# Side-chain swaps in a minibinder against a pyrophosphokinase

The target is 2-amino-4-hydroxy-6-hydroxymethyldihydropteridine pyrophosphokinase from Gammaproteobacteria.

Target sequence: MAVVYISLGSNLDDPKQHVLSALQQLGLIPQTKLVSHSSLYNTPPMGGKQQPNYINAVAELQTDLSPSELFEEIIMLEKRHGRRREGARWDSRTLDLDILLYGLETVNLPTLIIPHPGITTRAFVLLPLLEIAPEVCLPSMEPLVNYLARVDKTGIFILKGEIVASEKEERAI

Starting binder: QVSFDEVIEALYQLFPPEFVEQAEAIMRRRFRRRGRRRVATAADIVFLLELLRILARNNEREEERQ

Predicted complex (target, then binder):
Amino acid sequence: MAVVYISLGSNLDDPKQHVLSALQQLGLIPQTKLVSHSSLYNTPPMGGKQQPNYINAVAELQTDLSPSELFEEIIMLEKRHGRRREGARWDSRTLDLDILLYGLETVNLPTLIIPHPGITTRAFVLLPLLEIAPEVCLPSMEPLVNYLARVDKTGIFILKGEIVASEKEERAI
Amino acid sequence: QVSFDEVIEALYQLFPPEFVEQAEAIMRRRFRRRGRRRVATAADIVFLLELLRILARNNEREEERQ
Repeated sequence: MAVVYISLGSNLDDPKQHVLSALQQLGLIPQTKLVSHSSLYNTPPMGGKQQPNYINAVAELQTDLSPSELFEEIIMLEKRHGRRREGARWDSRTLDLDILLYGLETVNLPTLIIPHPGITTRAFVLLPLLEIAPEVCLPSMEPLVNYLARVDKTGIFILKGEIVASEKEERAI
Repeated sequence: QVSFDEVIEALYQLFPPEFVEQAEAIMRRRFRRRGRRRVATAADIVFLLELLRILARNNEREEERQ
């Protein structure tokens, strides 16, 4: 099984519930386990766009699916969360799922780039990723923690107490 | 080497306990999930310090709401 990190984001139609539901659904992908997930982060939209704040998280998966097969599952999951908008307007993204890392592999396809291009520059990716994987590296073996001080964390705060059932917790013992 | 528990104990000496408790709860979720004791790495410490900064900023916003 490969270790994979997925970024989750939502800013429409109850974004907290979209992220929590998607975390559970990631664990249901064939040949795949949800190993852990970060806290939920409330984050401003990129570039100061006039959009609602996002709820962001990162999930750690283990999978026997290839990068392309996992990407297909991710697309289907996004579509389940997507609500069709009227007309020919851009679809509002009720759920964004991105593959950040797939082990130490690199993928450079027109539709799929791994490591994700934003992984070193986006605080809403780095903070939740490093929460669950502080030692994680790029395929070059450079630690991603090296980028944490450089990213803009303005307006980010953490929501308390969100745990999906697939994470075992000490409270049950 | 320094254990994660020793780092957390030192943070209680330096920071308000409410922030350390929140940061500890977040970090121990992963430690407990792995089912083993963890030696604190430089990466753990860097992230803990950033986490404490974020938690402190959240508290300032609450205090400004009057």

All structures and effects described here are computed predictions, and none is confirmed by experiment.

## The contact faces of binder helices 2 and 3

In trial 1, A43→G and E50→Q may render the binder less potent than the template, the best design so far. Both lie in helix 3, where A43 rests against target P134 and V145, while E50 touches target L148 and forms a salt bridge with K153. The variant gives up a methyl group and a charge, and cannot be placed reliably on the target.

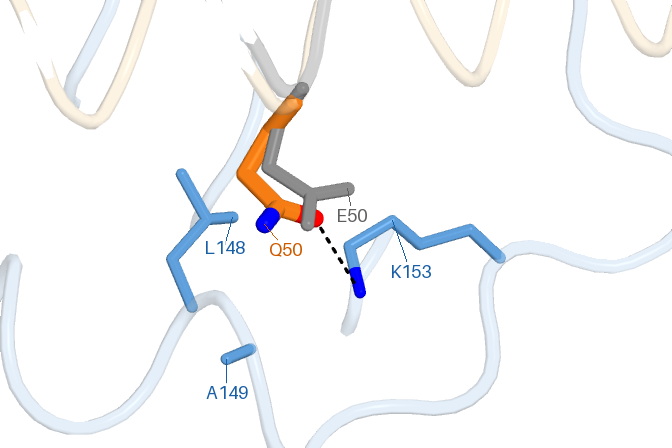
E50→Q beside target L148, A149 and K153, with the old side chain gray, the new one orange and target residues blue. The close-ups each come from a single predicted structure, whose polar contacts are dashed; the discussion ignores those that don't recur across predictions.

Trial 2 pairs I26→Y with A43→G, and the predicted affinity comes out far behind. Its binding geometry is uncertain. I26, in helix 2, lies against target E131, where tyrosine may be too bulky, although glycine could also be responsible by loosening helix 3.

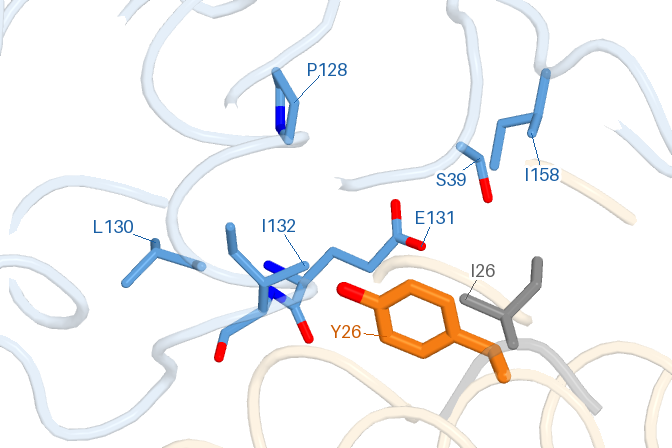
I26→Y, laid onto the template's pose, near target S39, E131 and I132.

With R32→K, R33→K and E50→Q in trial 3, the modelled grip is looser. In helix 2, K32 loses the arginine's contact with target E170, and K33 only grazes target V35, without the former backbone hydrogen bond. Q50 still reaches target L148 and K153, but a hydrogen bond replaces the salt bridge. These conservative swaps each cost an interaction.

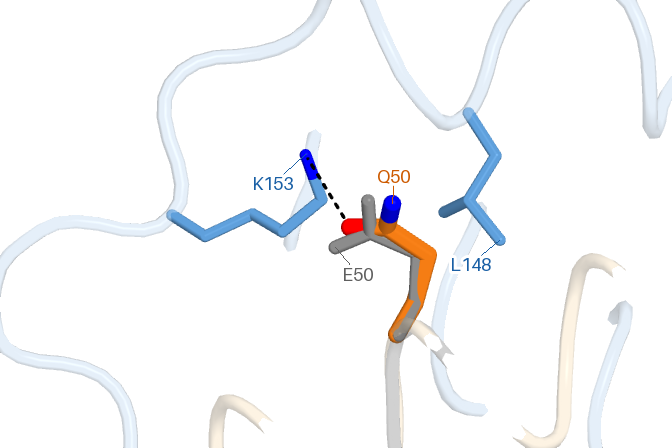
E50→Q beside target L148 and K153.

Adding I26→R and N58→T in trial 4 should make binding much weaker. Arginine might seem suited to target E131, yet no dependable complex emerges. It may fit the isoleucine's space poorly, or threonine may disturb helix 3 where N58 meets target F157.

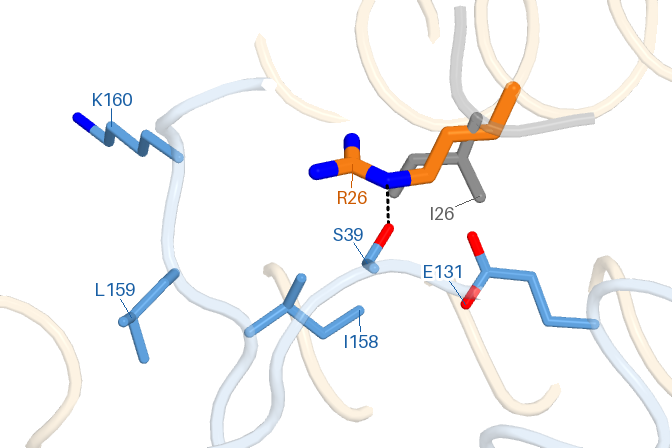
I26→R near target S39, E131 and I158.

## The surface around target L127 and L130

Following F47→Y and R61→W in trial 5, the binder is predicted to bind less tightly. Y47 keeps the phenylalanine's contacts with target L127, L130 and E131, and adds a hydrogen bond to Y41. However, binder I54 loses target I158, and W61 finds no lasting partner where arginine brushed G155 and F157. The new bond may not repay burying a hydroxyl beside leucines.

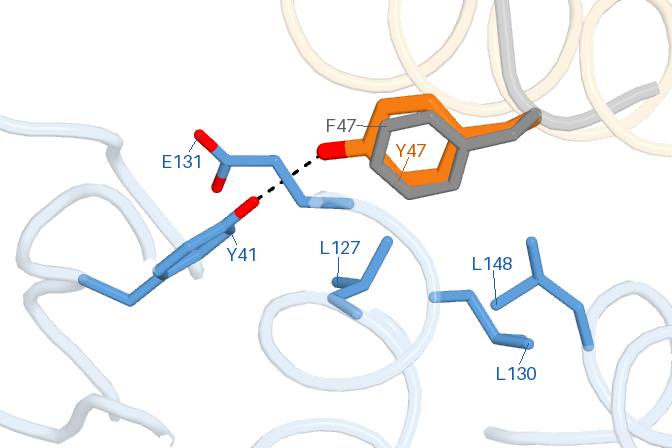
F47→Y among target Y41, L127, L130 and E131.

In trial 6, R34→I, R38→S, F47→K and E50→D may render the binder far less potent, and its position becomes uncertain. Both arginines have little contact to lose. Likelier causes are the charge placed among the target's leucines and the shorter reach of aspartate toward target K153.

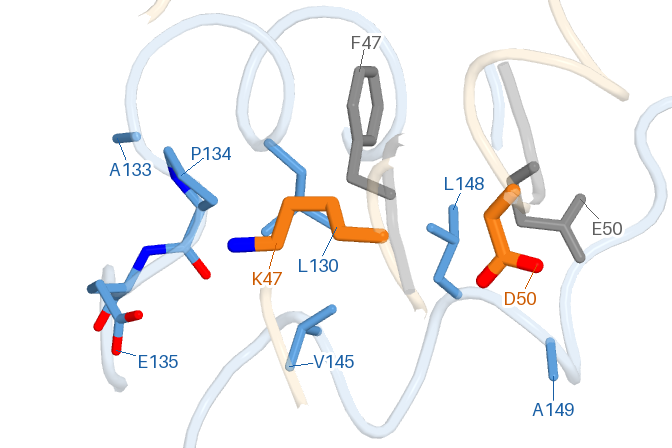
F47→K and E50→D, laid onto the template's pose, near target L130, V145 and L148.

Trial 7 combines R30→L with F47→Y, and the computed affinity falls far behind. R30, in helix 2, leans on target I132 and P134, a nonpolar pair that could suit leucine. Without a trustworthy structure, the loss cannot be assigned to either swap.

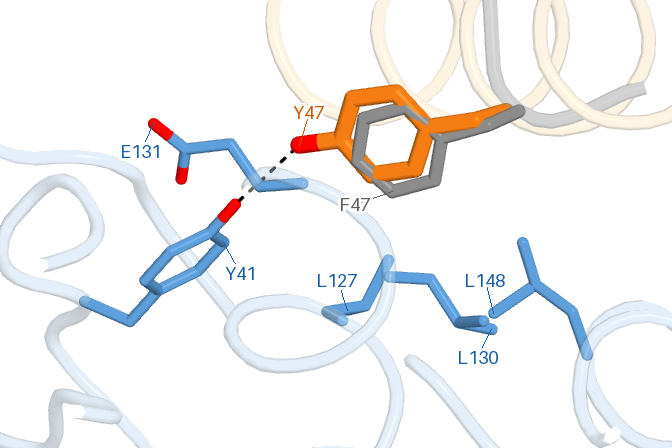
F47→Y near target Y41, L127 and L130.

With R29→A, R30→K, R32→I and A43→E in trial 8, the predicted grip is much looser, and no convincing arrangement appears. Alanine cannot keep the salt bridge from R29 to target E131. Glutamate also brings bulk and charge to the small nonpolar site at target P134 and V145.

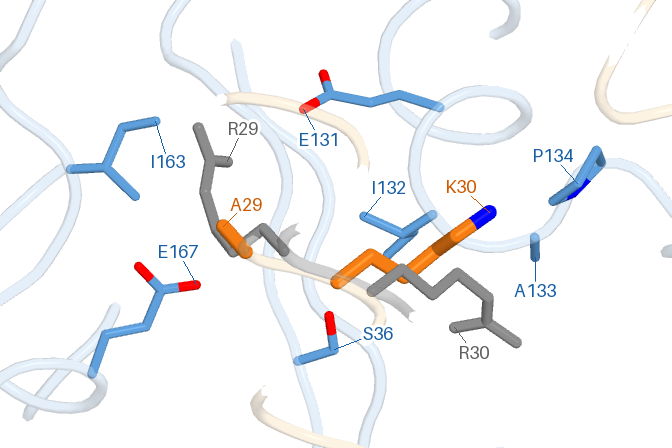
R30→K and R29→A near target E131, I132 and P134.

## Target I158 to K160 and the neighbouring surface

Adding Q22→R and R61→H in trial 9 should make binding tighter, and this variant becomes the template. Q22, in helix 2, only skims target K160, whereas arginine lies against it and hydrogen-bonds to the backbone of I158 and L159. H61 makes no persistent contact, so the longer reach at position 22 is the more plausible explanation.

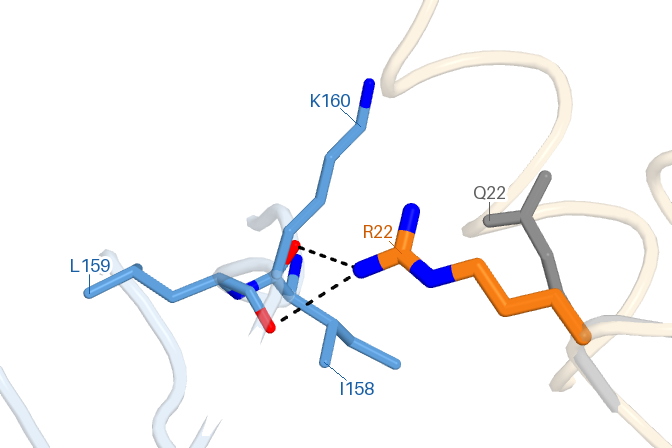
Q22→R beside target I158, L159 and K160.

Following D44→P and F47→Y in trial 10, the binder is expected to bind far less tightly, with no well-defined placement. D44 hardly meets target P134, but proline could distort the early part of helix 3. Y47 again brings a hydroxyl to the leucine patch.

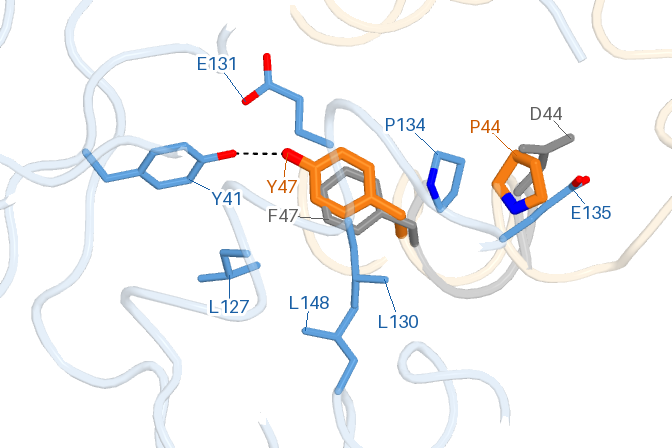
F47→Y and D44→P near target L127, L130 and P134.

In trial 11, R22→Y, R30→M, R38→S and L55→F may render the binder much less potent. The complex is too uncertain to inspect. The swaps remove the arginines that hydrogen-bond to the backbone of target I158, L159 and I132, and phenylalanine may crowd I158, which L55 just reaches.

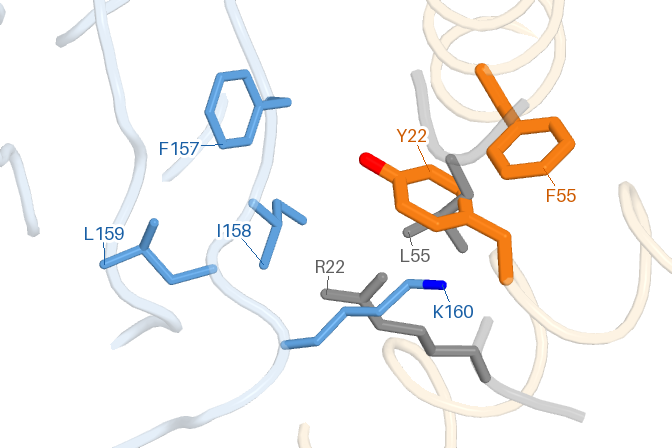
R22→Y and L55→F near target F157, I158 and K160.

## Binder helix 2 beside target E131 and I132

Trial 12 joins R30→L to E50→V, and the predicted affinity trails far behind, again without a credible structure. Leucine cannot hydrogen-bond to the backbone of target I132, and valine cannot pair with target K153. Either loss might matter.

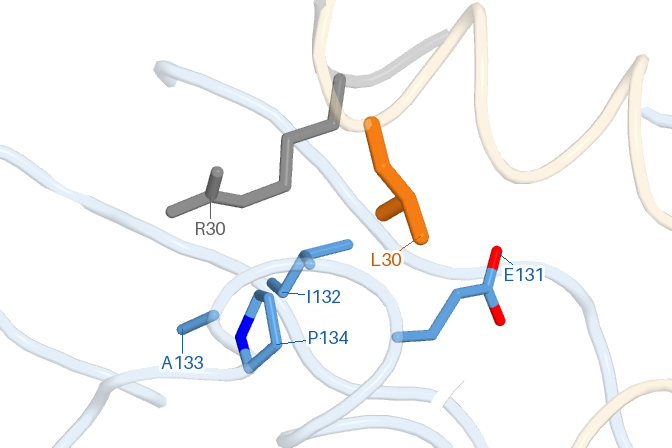
R30→L, laid onto the template's pose, near target I132 and P134.

With R29→E, L51→A and L55→I in trial 13, the modelled grip is looser. R29 hydrogen-bonds to target S39 and forms salt bridges with E131 and E162, while E29 merely touches V164. The binder shifts, and its R57 loses a bond to the backbone of target I156. Positions 51 and 55 still graze target I158, so repulsion from the reversed charge is the likeliest cause.

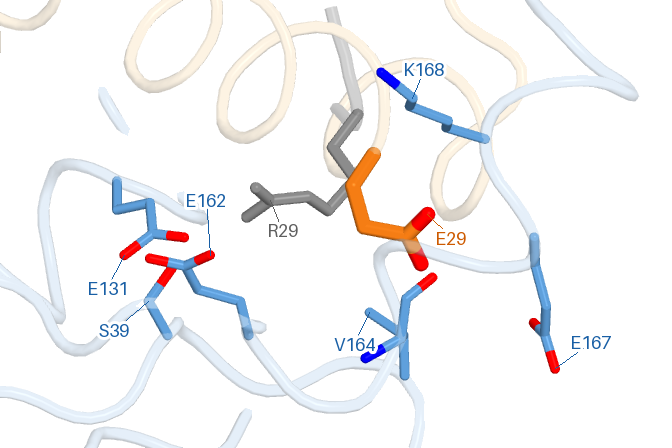
R29→E near target S39, E131, E162 and V164.

Adding R30→L and V46→I in trial 14 should tighten binding, and both swaps enter the template. L30 covers target I132 and P134 without the backbone bond, while the larger I46 stays on V145. Binder R33 gains contact with target S36 and a salt bridge with E60, although R57 loses its bond to target I156. Leucine is thus tolerated here, which suggests that its partner swaps contribute to the losses in trials 7 and 12.

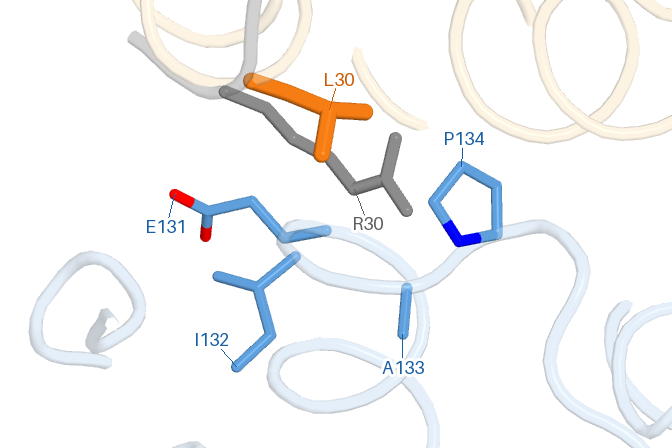
R30→L beside target I132 and P134.

## The edges of the interface

Following F19→T, R22→Q, R57→E and E64→R in trial 15, the binder is predicted to bind more tightly, and all four carry forward. Restoring Q22 sacrifices the backbone bonds to target I158 and L159 but removes a positive charge beside K160. The other three new residues make no stable contact. Binder L55 now rests on target I158, and N58 hydrogen-bonds to its backbone, so helix 3 may be better seated.

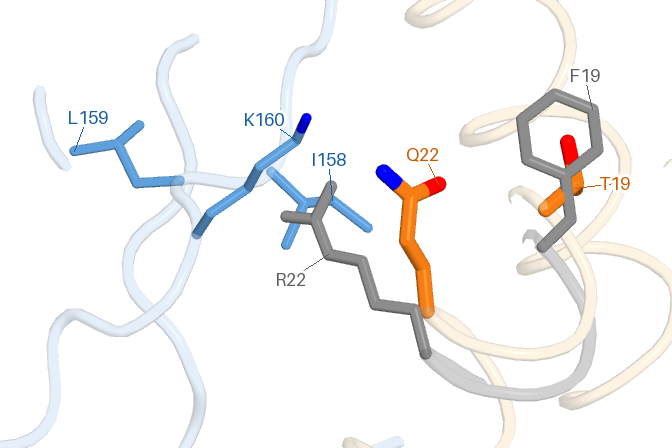
R22→Q and F19→T with target I158, L159 and K160.

In trial 16, L14→E, A40→L and E63→R may render the binder more potent, and the variant becomes the template. These positions, in helix 1, a loop and helix 3, have no steady target contact before or after, so any effect is presumably indirect. Binder R34 takes over the salt bridge to target E60 from R33 and bonds to the backbone of I132. Less favorably, binder A43 loses target E135, and D44 approaches that like charge.

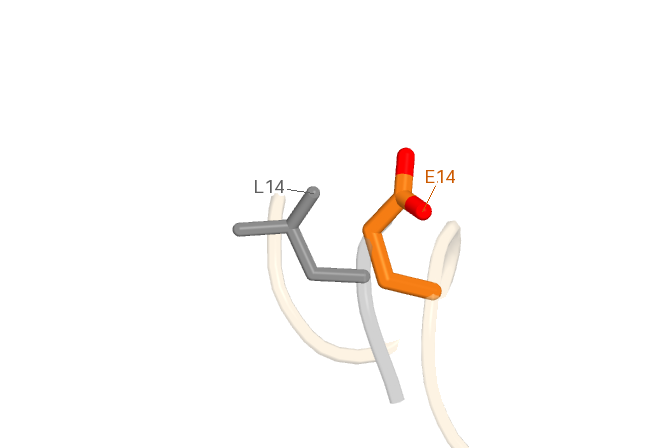
L14→E, with no target residue close enough to be drawn.

Trial 17 introduces R33→Y, I46→Y, E50→I and N58→M, and the computed affinity comes out far behind. Y33 meets target S36 and Y46 stays on V145, but I50 loses the salt bridge to K153, and M58 trades backbone bonds to I156 and I158 for nonpolar contact. The binder shifts, and its L30, A43 and L55 lose contact with target P134, V145 and I158, respectively. Added bulk and lost polar anchors plausibly unseat it together.

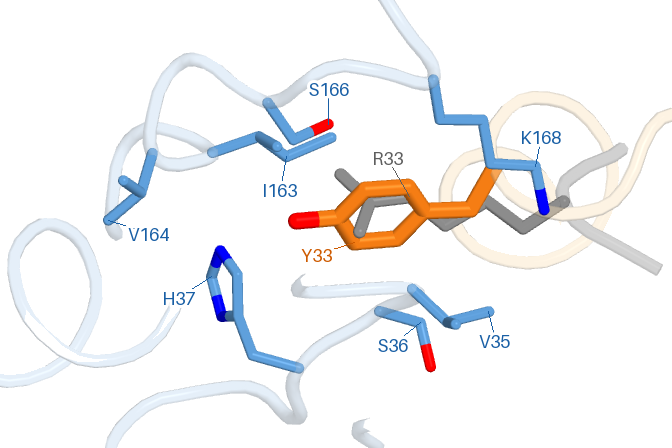
R33→Y near target V35, S36 and H37.

## The interface as a whole

The best design is that of trial 16, which has a confidently modelled interface and is predicted to bind far better than the start.

Final binder: QVSFDEVIEALYQEFPPETVEQAEAIMRRLFRRRGRRRVLTAADIIFLLELLRILAENNEHERRRQ

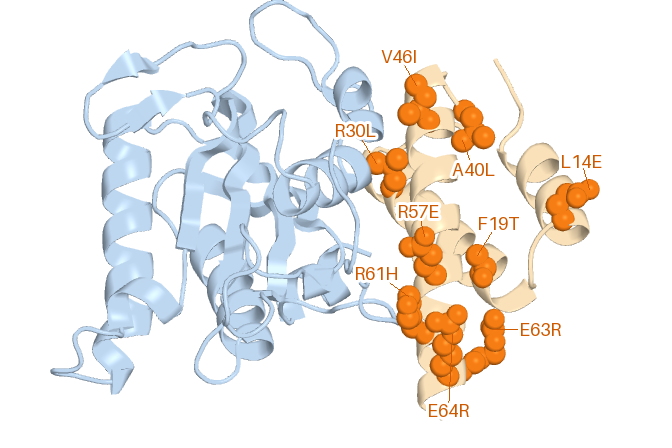
The final complex, with the target pale blue, the binder pale orange and side chains that differ from the start as orange spheres.

Because every trial combines swaps, the preferences of single positions remain inferences. The predictions favor a closely fitted nonpolar centre: binder F47 on target L127 and L130, a small A43 and an aliphatic I46 on V145, I26 against E131, L30 on I132 and P134, and I54 and L55 on I158.

Around this centre, they favor complementary polar side chains. Binder R29 and R34 pair with target E131 and E60, E50 with K153, and E18 and E62 with K160. Binder T41 hydrogen-bonds to target E135, and N58 to the backbone of I156 and I158.

The predictions argue against losing the arginine at binder position 29 or the glutamate at 50, and against replacing I26, A43, F47 or N58 with the residues tried. Even an added hydrogen bond, as with Y47, need not improve predicted binding.